# Reshaping a minibinder against a vancomycin resistance protein

The target is a bacterial vancomycin resistance protein.

Target sequence: MLSDRVSGVRFARQQQAPSFSFTCKKHQSLLRRKLGSSDPQLQENKIINLRIPSIDGLLIRPGETFSFWNRVGKTTKEKGYVEGLLLSQGEVRTGVGGGLCQLANLLFWMALHTPLEIVERHHHQFDPFPDDQRVLPFGSGASVFYNYVDLRLYNPTKQTFQLRVNLTDKHLKGAIYTDREWPLSYHLEERNHKFMRRGRKNYRRNEIWRLVIDKTTGKRTREELAIRNFSEVKYTLEEVPPTGPDYSG

Starting binder: DDDDEEEQKEIDKEILEEVYEIMSDYAAQGQFEKMTEFAKFAIDNAKTEDLQLAIAQMLDHLFYLAFLSQ

A model of the two together, with the target as the first chain:
Amino acid sequence: MLSDRVSGVRFARQQQAPSFSFTCKKHQSLLRRKLGSSDPQLQENKIINLRIPSIDGLLIRPGETFSFWNRVGKTTKEKGYVEGLLLSQGEVRTGVGGGLCQLANLLFWMALHTPLEIVERHHHQFDPFPDDQRVLPFGSGASVFYNYVDLRLYNPTKQTFQLRVNLTDKHLKGAIYTDREWPLSYHLEERNHKFMRRGRKNYRRNEIWRLVIDKTTGKRTREELAIRNFSEVKYTLEEVPPTGPDYSG
Amino acid sequence: DDDDEEEQKEIDKEILEEVYEIMSDYAAQGQFEKMTEFAKFAIDNAKTEDLQLAIAQMLDHLFYLAFLSQ
């Protein structure tokens, strides 16, 4: 916040209702249905609130930076949400702010398939859940918590990119379009995933690599490291052999 | 006063990471009711409204991650 004013960051602010013609990436994620709630319709209403009008259609022009909280924070009524949570007797009301991490994850994953630069992204030090039926690799998300943890995407190119987000009955859907043909496409690949025991604690690491493909030839022109993830695993791992350096002491 | 605000923001960041670890421990054990009660306790003791909101969002985040793990 304060550093943004001093640095002179140009935030993306303008929206356009028509989509640009050139698709960079489309993606979708399944809406929550029954976890922690007896009312599936209420969960969909919470995700509908994620369609806060300030993101759909947003243009990220050359030299501009998208900030998740710069867009979302202006429309949130945080006091009612916190008060509602405090009055709950052991049940979590997932209505206000619910699904914001789902939206951030969607935007982050799509942006990795574009020339937009990830200039701020947070990955927590702790991994509380084992993999089960996950579609994306470990560490493919970006956490957002108001005022403390943001997602920021910078456009270093000479062309404009556009974010689109909408809901269906079952999915949060997104797309990134651009105003003229972009000559490259991007494929993401998990590498070097492993679980490690260091002392009494278990850890997990991987890398997500970006394979850059020339669209006219179909050939891979380069590979680049996009993300390096490292987290403490909080669930039980059966018979994890020690690997890597032992930091327990 | 800007220095005080930035100092409090850094303190809040440290608190948020500690809260996340404790909540993650409960979540990993399937103890979602305890996780929620801890989140309420942390919100009640937060010195700023921004931290209160961040903790509430962290609770939603962990429920979403739980959903993804199924």
């Amino acid at each position: 916040m304060l550093s943004d004013r001093v640095s002179g960051v140009r935030f993306a602010r303008q929206q356009q209702a028509p989509s640009f013609s050139f698709t960079c990436k489309k993606h979708q994620s399944l809406l929550r249905r029954k976890l922690g709630s007896s009312d599936p319709q209420l969960q969909e209403n919470k995700i509908i609130n994620l369609r806060i009008p300030s993101i759909d259609g947003l243009l990220i022009r050359p030299g501009e930076t998208f900030s998740f909280w710069n867009r979302v924070g202006k429309t949130t009524k945080e006091k009612g949400y916190v008060e509602g949570l405090l009055l709950s007797q052991g049940e979590v009301r997932t209505g206000v702010g619910g699904g914001l991490c789902q939206l951030a994850n969607l935007l982050f994953w799509m942006a990795l398939h574009t020339p937009l630069e990830i200039v701020e992204r947070h990955h927590h030090q702790f991994d509380p859940f084992p993999d089960d039926q996950r579609v994306l690799p470990f560490g493919s998300g970006a956490s957002v918590f108001y005022n403390y943890v943001d997602l920021r995407l910078y456009n270093p190119t000479k062309q404009t990119f556009q974010l689109r987000v909408n809901l269906t009955d079952k999915h949060l859907k997104g797309a990134i379009y651009t105003d003229r043909e972009w000559p490259l496409s991007y494929h993401l690949e998990e590498r070097n995933h492993k679980f490690m025991r260091r002392g009494r604690k278990n850890y997990r690491r991987n890398e997500i690599w970006r394979l850059v493909i020339d669209k006219t030839t179909g050939k891979r022109t380069r590979e680049e490291l996009a993300i390096r993830n490292f987290s403490e695993v909080k669930y039980t791992l059966e018979e994890v052999p020690p690997t890597g350096p032992d930091y327990s002491g | 006063d800007d220095d005080d605000e930035e100092e409090q923001k850094e303190i809040d960041k440290e608190i948020l990471e500690e809260v996340y670890e404790i909540m993650s421990d409960y979540a990993a054990q399937g103890q979602f009711e305890k996780m929620t009660e801890f989140a309420k306790f942390a919100i009640d003791n937060a010195k700023t409204e921004d931290l209160q909101l961040a903790i509430a969002q962290m609770l939603d985040h962990l429920f979403y991650l739980a959903f993804l793990s199924q």

All structures and binding effects here are computed; none is measured.

## Design 1: D60M + S69K

Taken as a pair, D60M + S69K appears to disfavor binding in the model, so the starting binder remains the baseline. In the binder's third helix, methionine trades D60's hydrogen bond to the target's G98 backbone for packing on Y81 and G97. K69 gains a bond to the target's P130 backbone, which may not make up the loss.

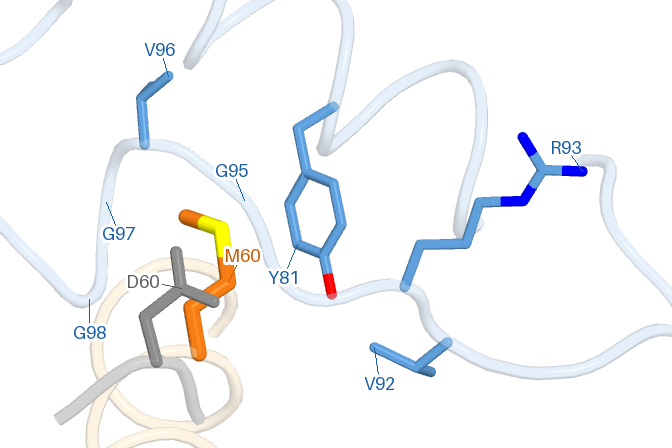
D60M beside target Y81, G97 and G98, with the old side chain gray, the new one orange and target residues blue. Dashes in these pictures mark polar contacts in a single prediction; the text follows the consensus of the predictions, so the two can differ.

## Design 2: A56K

Engineered into the baseline, A56K is predicted to loosen binding and is dropped. The third-helix alanine only grazes target L85, whereas lysine rests against V82. The contacts show no obvious fault, though a positive charge may suit this partly hydrophobic spot poorly.

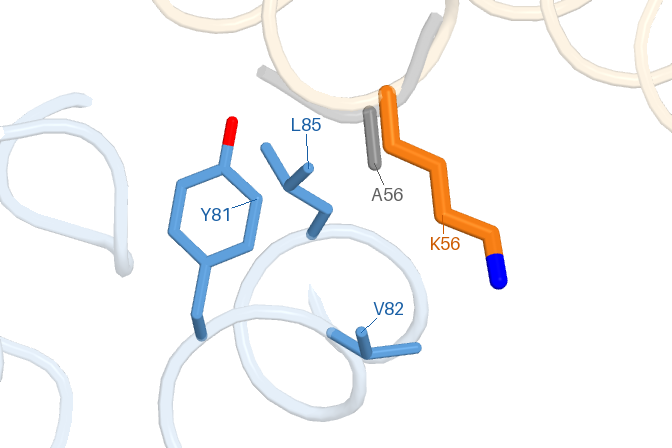
A56K with target Y81, V82 and L85.

## Design 3: T48F + D50K

The likely computed effect of T48F + D50K is weaker binding, and neither replacement is kept. The binder's loop residue T48 and nearby D50 hydrogen-bond to target Y148 and N147, respectively. Both bonds disappear, as does the one from binder L51's backbone to Y148, which suggests this polar network matters.

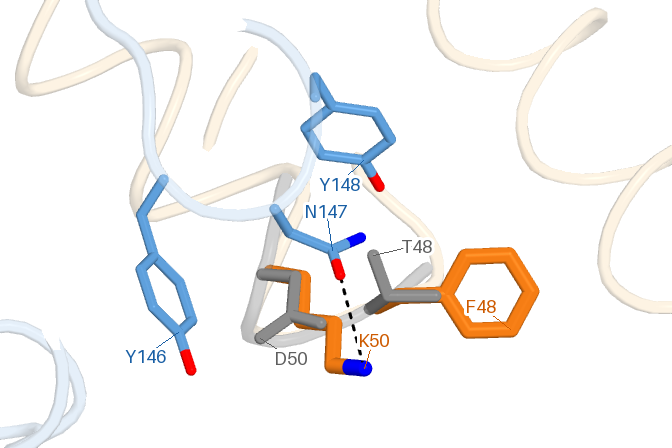
T48F + D50K with target Y146, N147 and Y148.

## Design 4: A56W

Benchmarked against the baseline, A56W ranks about equally for predicted binding and is left out. Tryptophan reaches target K79 and V82, and binder E49 gains a salt bridge to K74, while binder I43 leaves target L86. There seems to be room here, so bulk alone is unlikely to explain the lysine result.

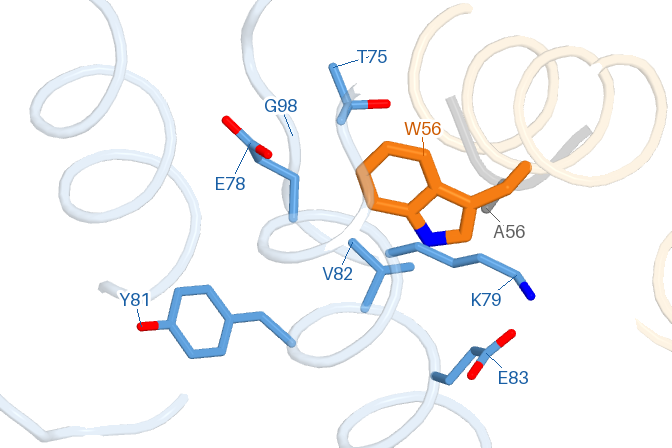
A56W with target K79, Y81 and V82.

## Design 5: D50R + F67L

For predicted binding, D50R + F67L is harmful, and the baseline stands. Originally, D50 bonds to target N147 while F67, at the other end of the third helix, lies against target L30, L31, R32 and L35. The variant cannot be placed reliably, so its contacts offer no explanation, although both designs with a positive residue at 50 fare worse.

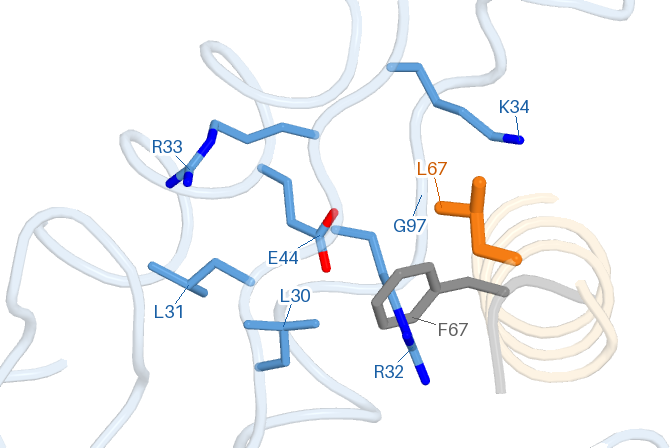
F67L with target L30, L31 and R32.

## Design 6: D25L + L59Y

Against the baseline, D25L + L59Y roughly ties on predicted affinity and is not adopted. Leucine removes the first helix's salt bridge from D25 to target K234, while Y59 finds target L85, which the leucine did not steadily touch. The changes may cancel, or both may matter little.

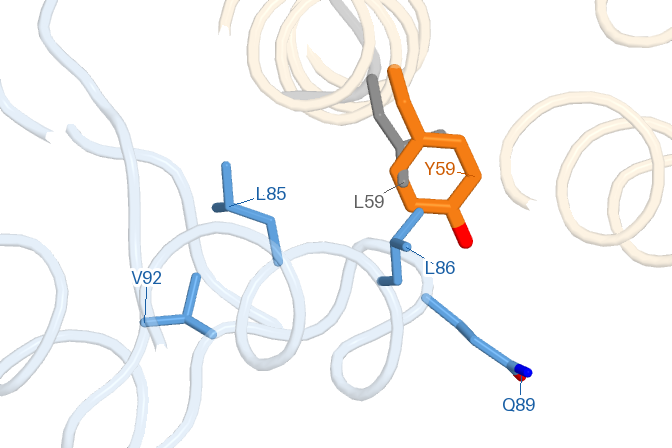
L59Y with target L85, L86 and Q89.

## Design 7: T48S + S69Y

Taken together, T48S + S69Y appears binding-neutral in the model, leaving the baseline unchanged. Serine loses threonine's hydrogen bond to target Y148, while Y69 keeps target F129 and adds a bond to R134. Binder T48's bond thus looks dispensable, at least in this combination.

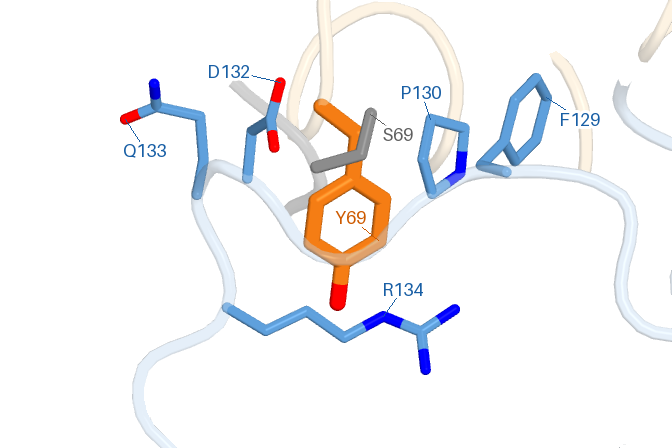
S69Y with target F129, P130 and R134.

## Design 8: E21F + A28L

Introduced into the baseline, E21F + A28L sharply loosens predicted binding and is discarded. In the first helix, E21 normally forms a salt bridge with target K234, and A28 sits against P128 and K234. No dependable bound structure emerges; lost charge pairing and crowding at the alanine are both plausible causes.

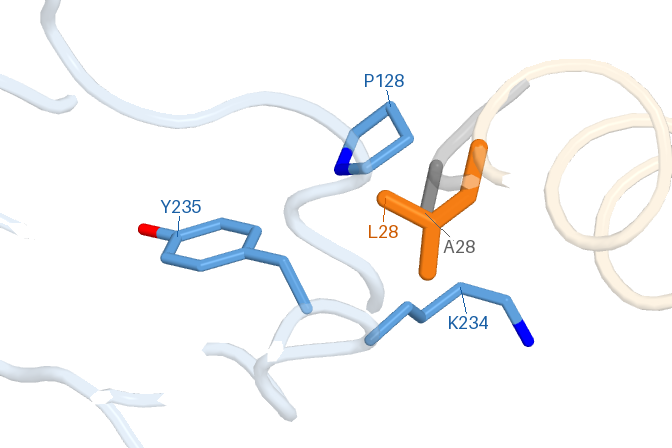
A28L with target P128, K234 and Y235.

## Design 9: F67V

The expected effect of F67V is binding that is neither stronger nor weaker, so phenylalanine stays. Valine keeps target R32 but gives up L30, L31 and L35, while binder L68 moves onto R32. The large ring appears optional.

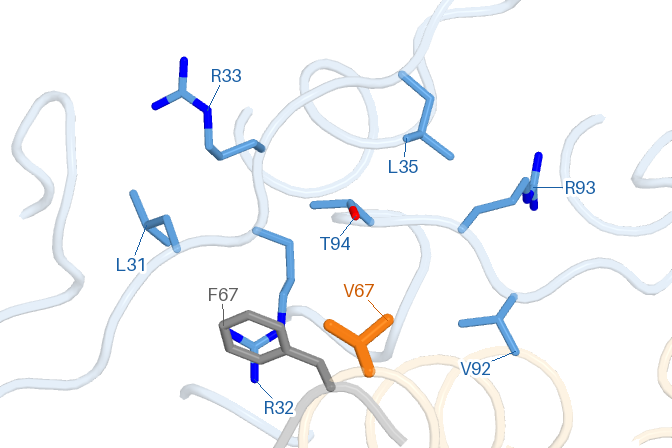
F67V with target L31, R32 and L35.

## Design 10: D60M + A66I

Compared with the baseline, D60M + A66I ranks far lower for predicted binding and is rejected. Methionine again removes the carboxylate that bonds to target G98, and branched isoleucine replaces a small residue against target F129. The binding geometry becomes uncertain, so crowding at 66 is only a guess.

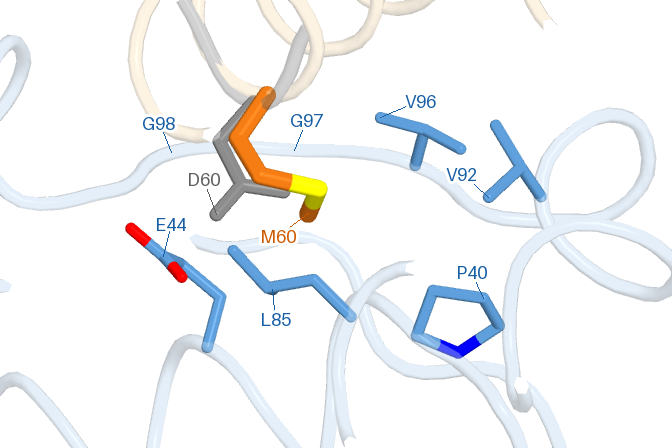
D60M with target V96, G97 and G98.

## Design 11: A56S + Q57H

For modelled binding, A56S + Q57H is beneficial, and this becomes the baseline. Histidine preserves glutamine's contacts with target W69 and F145 and its bond to the Y146 backbone, adding packing on L100 and Y146 and a hydrogen bond to T76. Serine touches target V82. A ring that can both pack and hydrogen-bond plausibly suits this aromatic pocket, but neither replacement is tested alone.

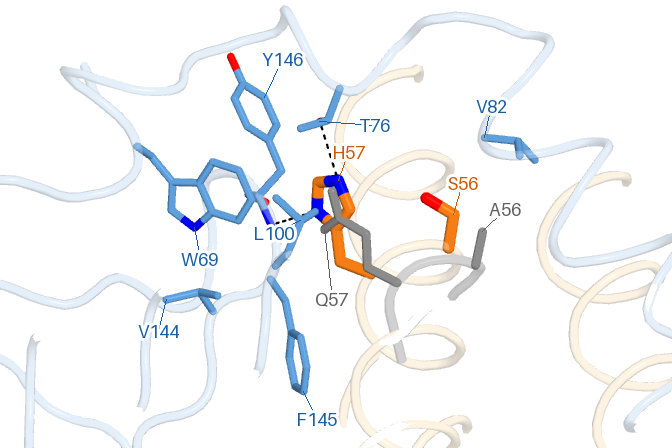
A56S + Q57H with target W69, T76, V82, L100, F145 and Y146.

## Design 12: E17M + M58A

Against the new baseline, E17M + M58A wins on predicted affinity, and both are carried forward. In the first helix, M17 settles against target Q125, which glutamate only brushed. A58 still touches target F145, and binder Y20 now reaches that ring too. Trimming methionine may let the helices close around F145, though the pair's contributions cannot be separated.

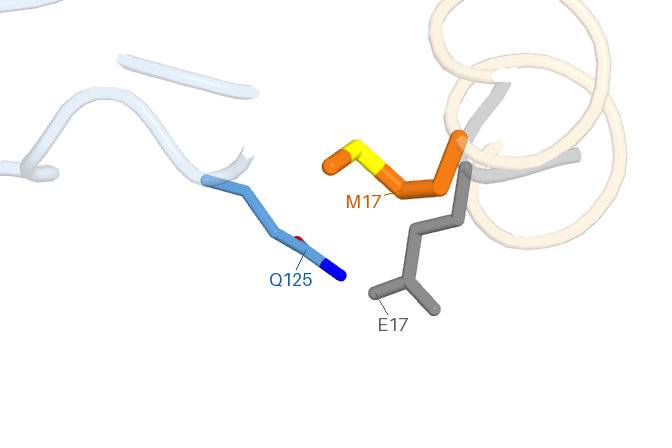
E17M with target Q125.

## Design 13: L59F

On its own, L59F appears to disfavor modelled binding and is set aside. Leucine now contacts target L85, as does phenylalanine, but binder T36 loses target L86 and Q89, and binder D60 loses its hydrogen bond to Y81. The ring may displace its neighbors, although tyrosine was tolerated in an earlier background alongside D25L.

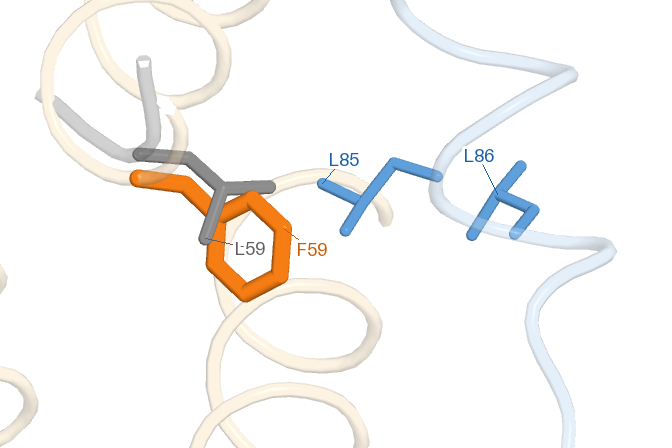
L59F with target L85 and L86.

## Design 14: H61E

Built into the baseline, H61E tightens predicted binding and is retained. Glutamate keeps histidine's packing on target C101, H124 and F145 and adds hydrogen bonds to H124 and S143; binder H57 also gains one to target T75. The carboxylate probably satisfies polar groups that histidine left unpaired, outweighing the loss of binder D12's bond to target Y148.

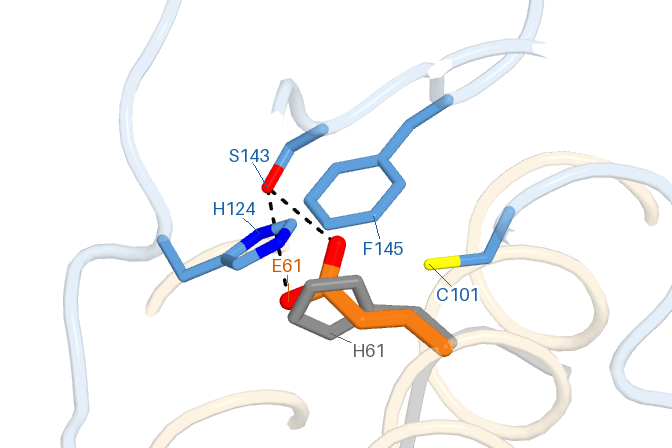
H61E with target C101, H124, S143 and F145.

## Design 15: L16G + A28Y

The likely computed effect of L16G + A28Y is much weaker binding, and neither is kept. Glycine removes the side chain resting on target F145 and Y148 and may destabilize the first helix, while tyrosine adds bulk beside target P128 and K234. No trustworthy complex is predicted, so these explanations remain tentative.

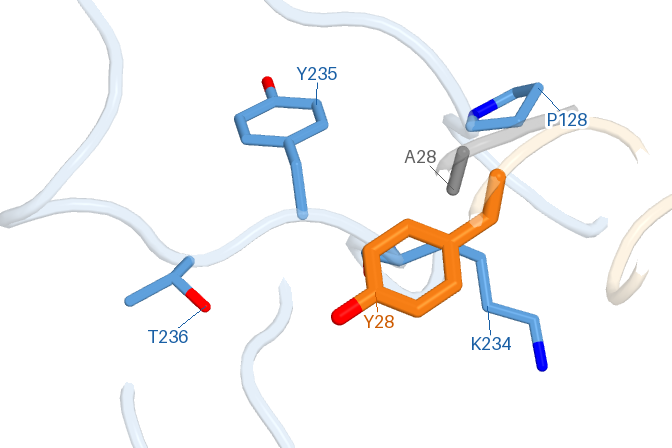
A28Y with target P128, K234 and Y235.

## Design 16: K40F + L68Y

Set beside the baseline, K40F + L68Y ranks about equally for predicted binding and is not taken up. In the second helix, F40 exchanges lysine's contact with target L86 for L85 and Q89. Y68 spreads over target L31, R32, R33 and K46, where leucine only skimmed D132. Losses elsewhere, including binder F63 on target L85, may offset this.

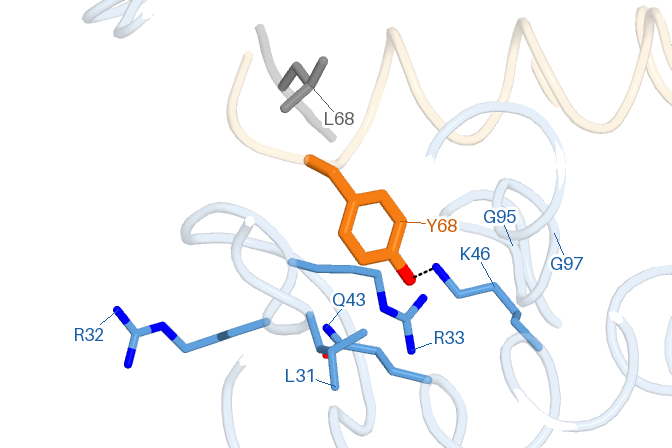
L68Y with target L31, R32, R33 and K46.

## What the target wants

The best binder is design 14, carrying E17M + A56S + Q57H + M58A + H61E. Its predicted binding is far better than the starting binder's, with a confidently modelled interface.

Final sequence: DDDDEEEQKEIDKEILMEVYEIMSDYAAQGQFEKMTEFAKFAIDNAKTEDLQLAISHALDELFYLAFLSQ

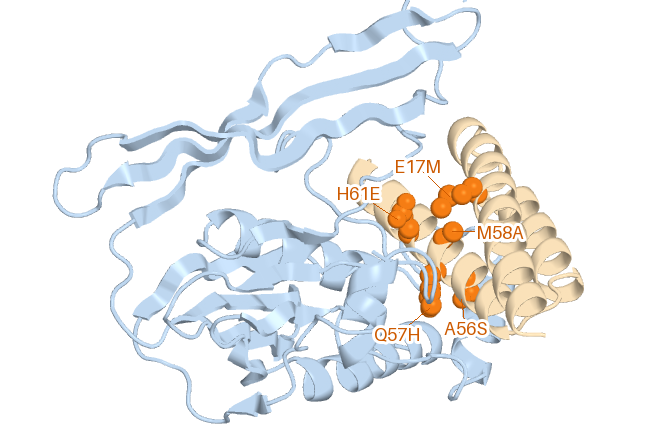
The final complex, with the target pale blue, the binder pale orange and side chains that differ from the start as orange spheres.

The predictions favor a third helix that combines close packing with well-placed polar groups. Binder H57 fills the pocket around target W69, L100 and Y146, D60 accepts hydrogen bonds from Y81 and the backbone at G98, G99 and C101, and E61 pairs with H124 and S143. The case for E61 is clearest, since it is tested alone.

Around this center, the models favor binder L16, Y20 and a small A58 against target F145. Acidic binder residues supply the salt bridges: E49 and D50 with target K74, and E21 and D25 with K234.

The predictions argue against lysine at binder position 56 and phenylalanine at 59. Less certainly, because the replacements come in pairs, they discourage a positive charge at 50, methionine at 60, glycine at 16, phenylalanine at 21, and enlarging A28 or A66 beside target P128 and F129. Binder positions 67 to 69 seem more forgiving, but extra contacts there bring no clear predicted gain.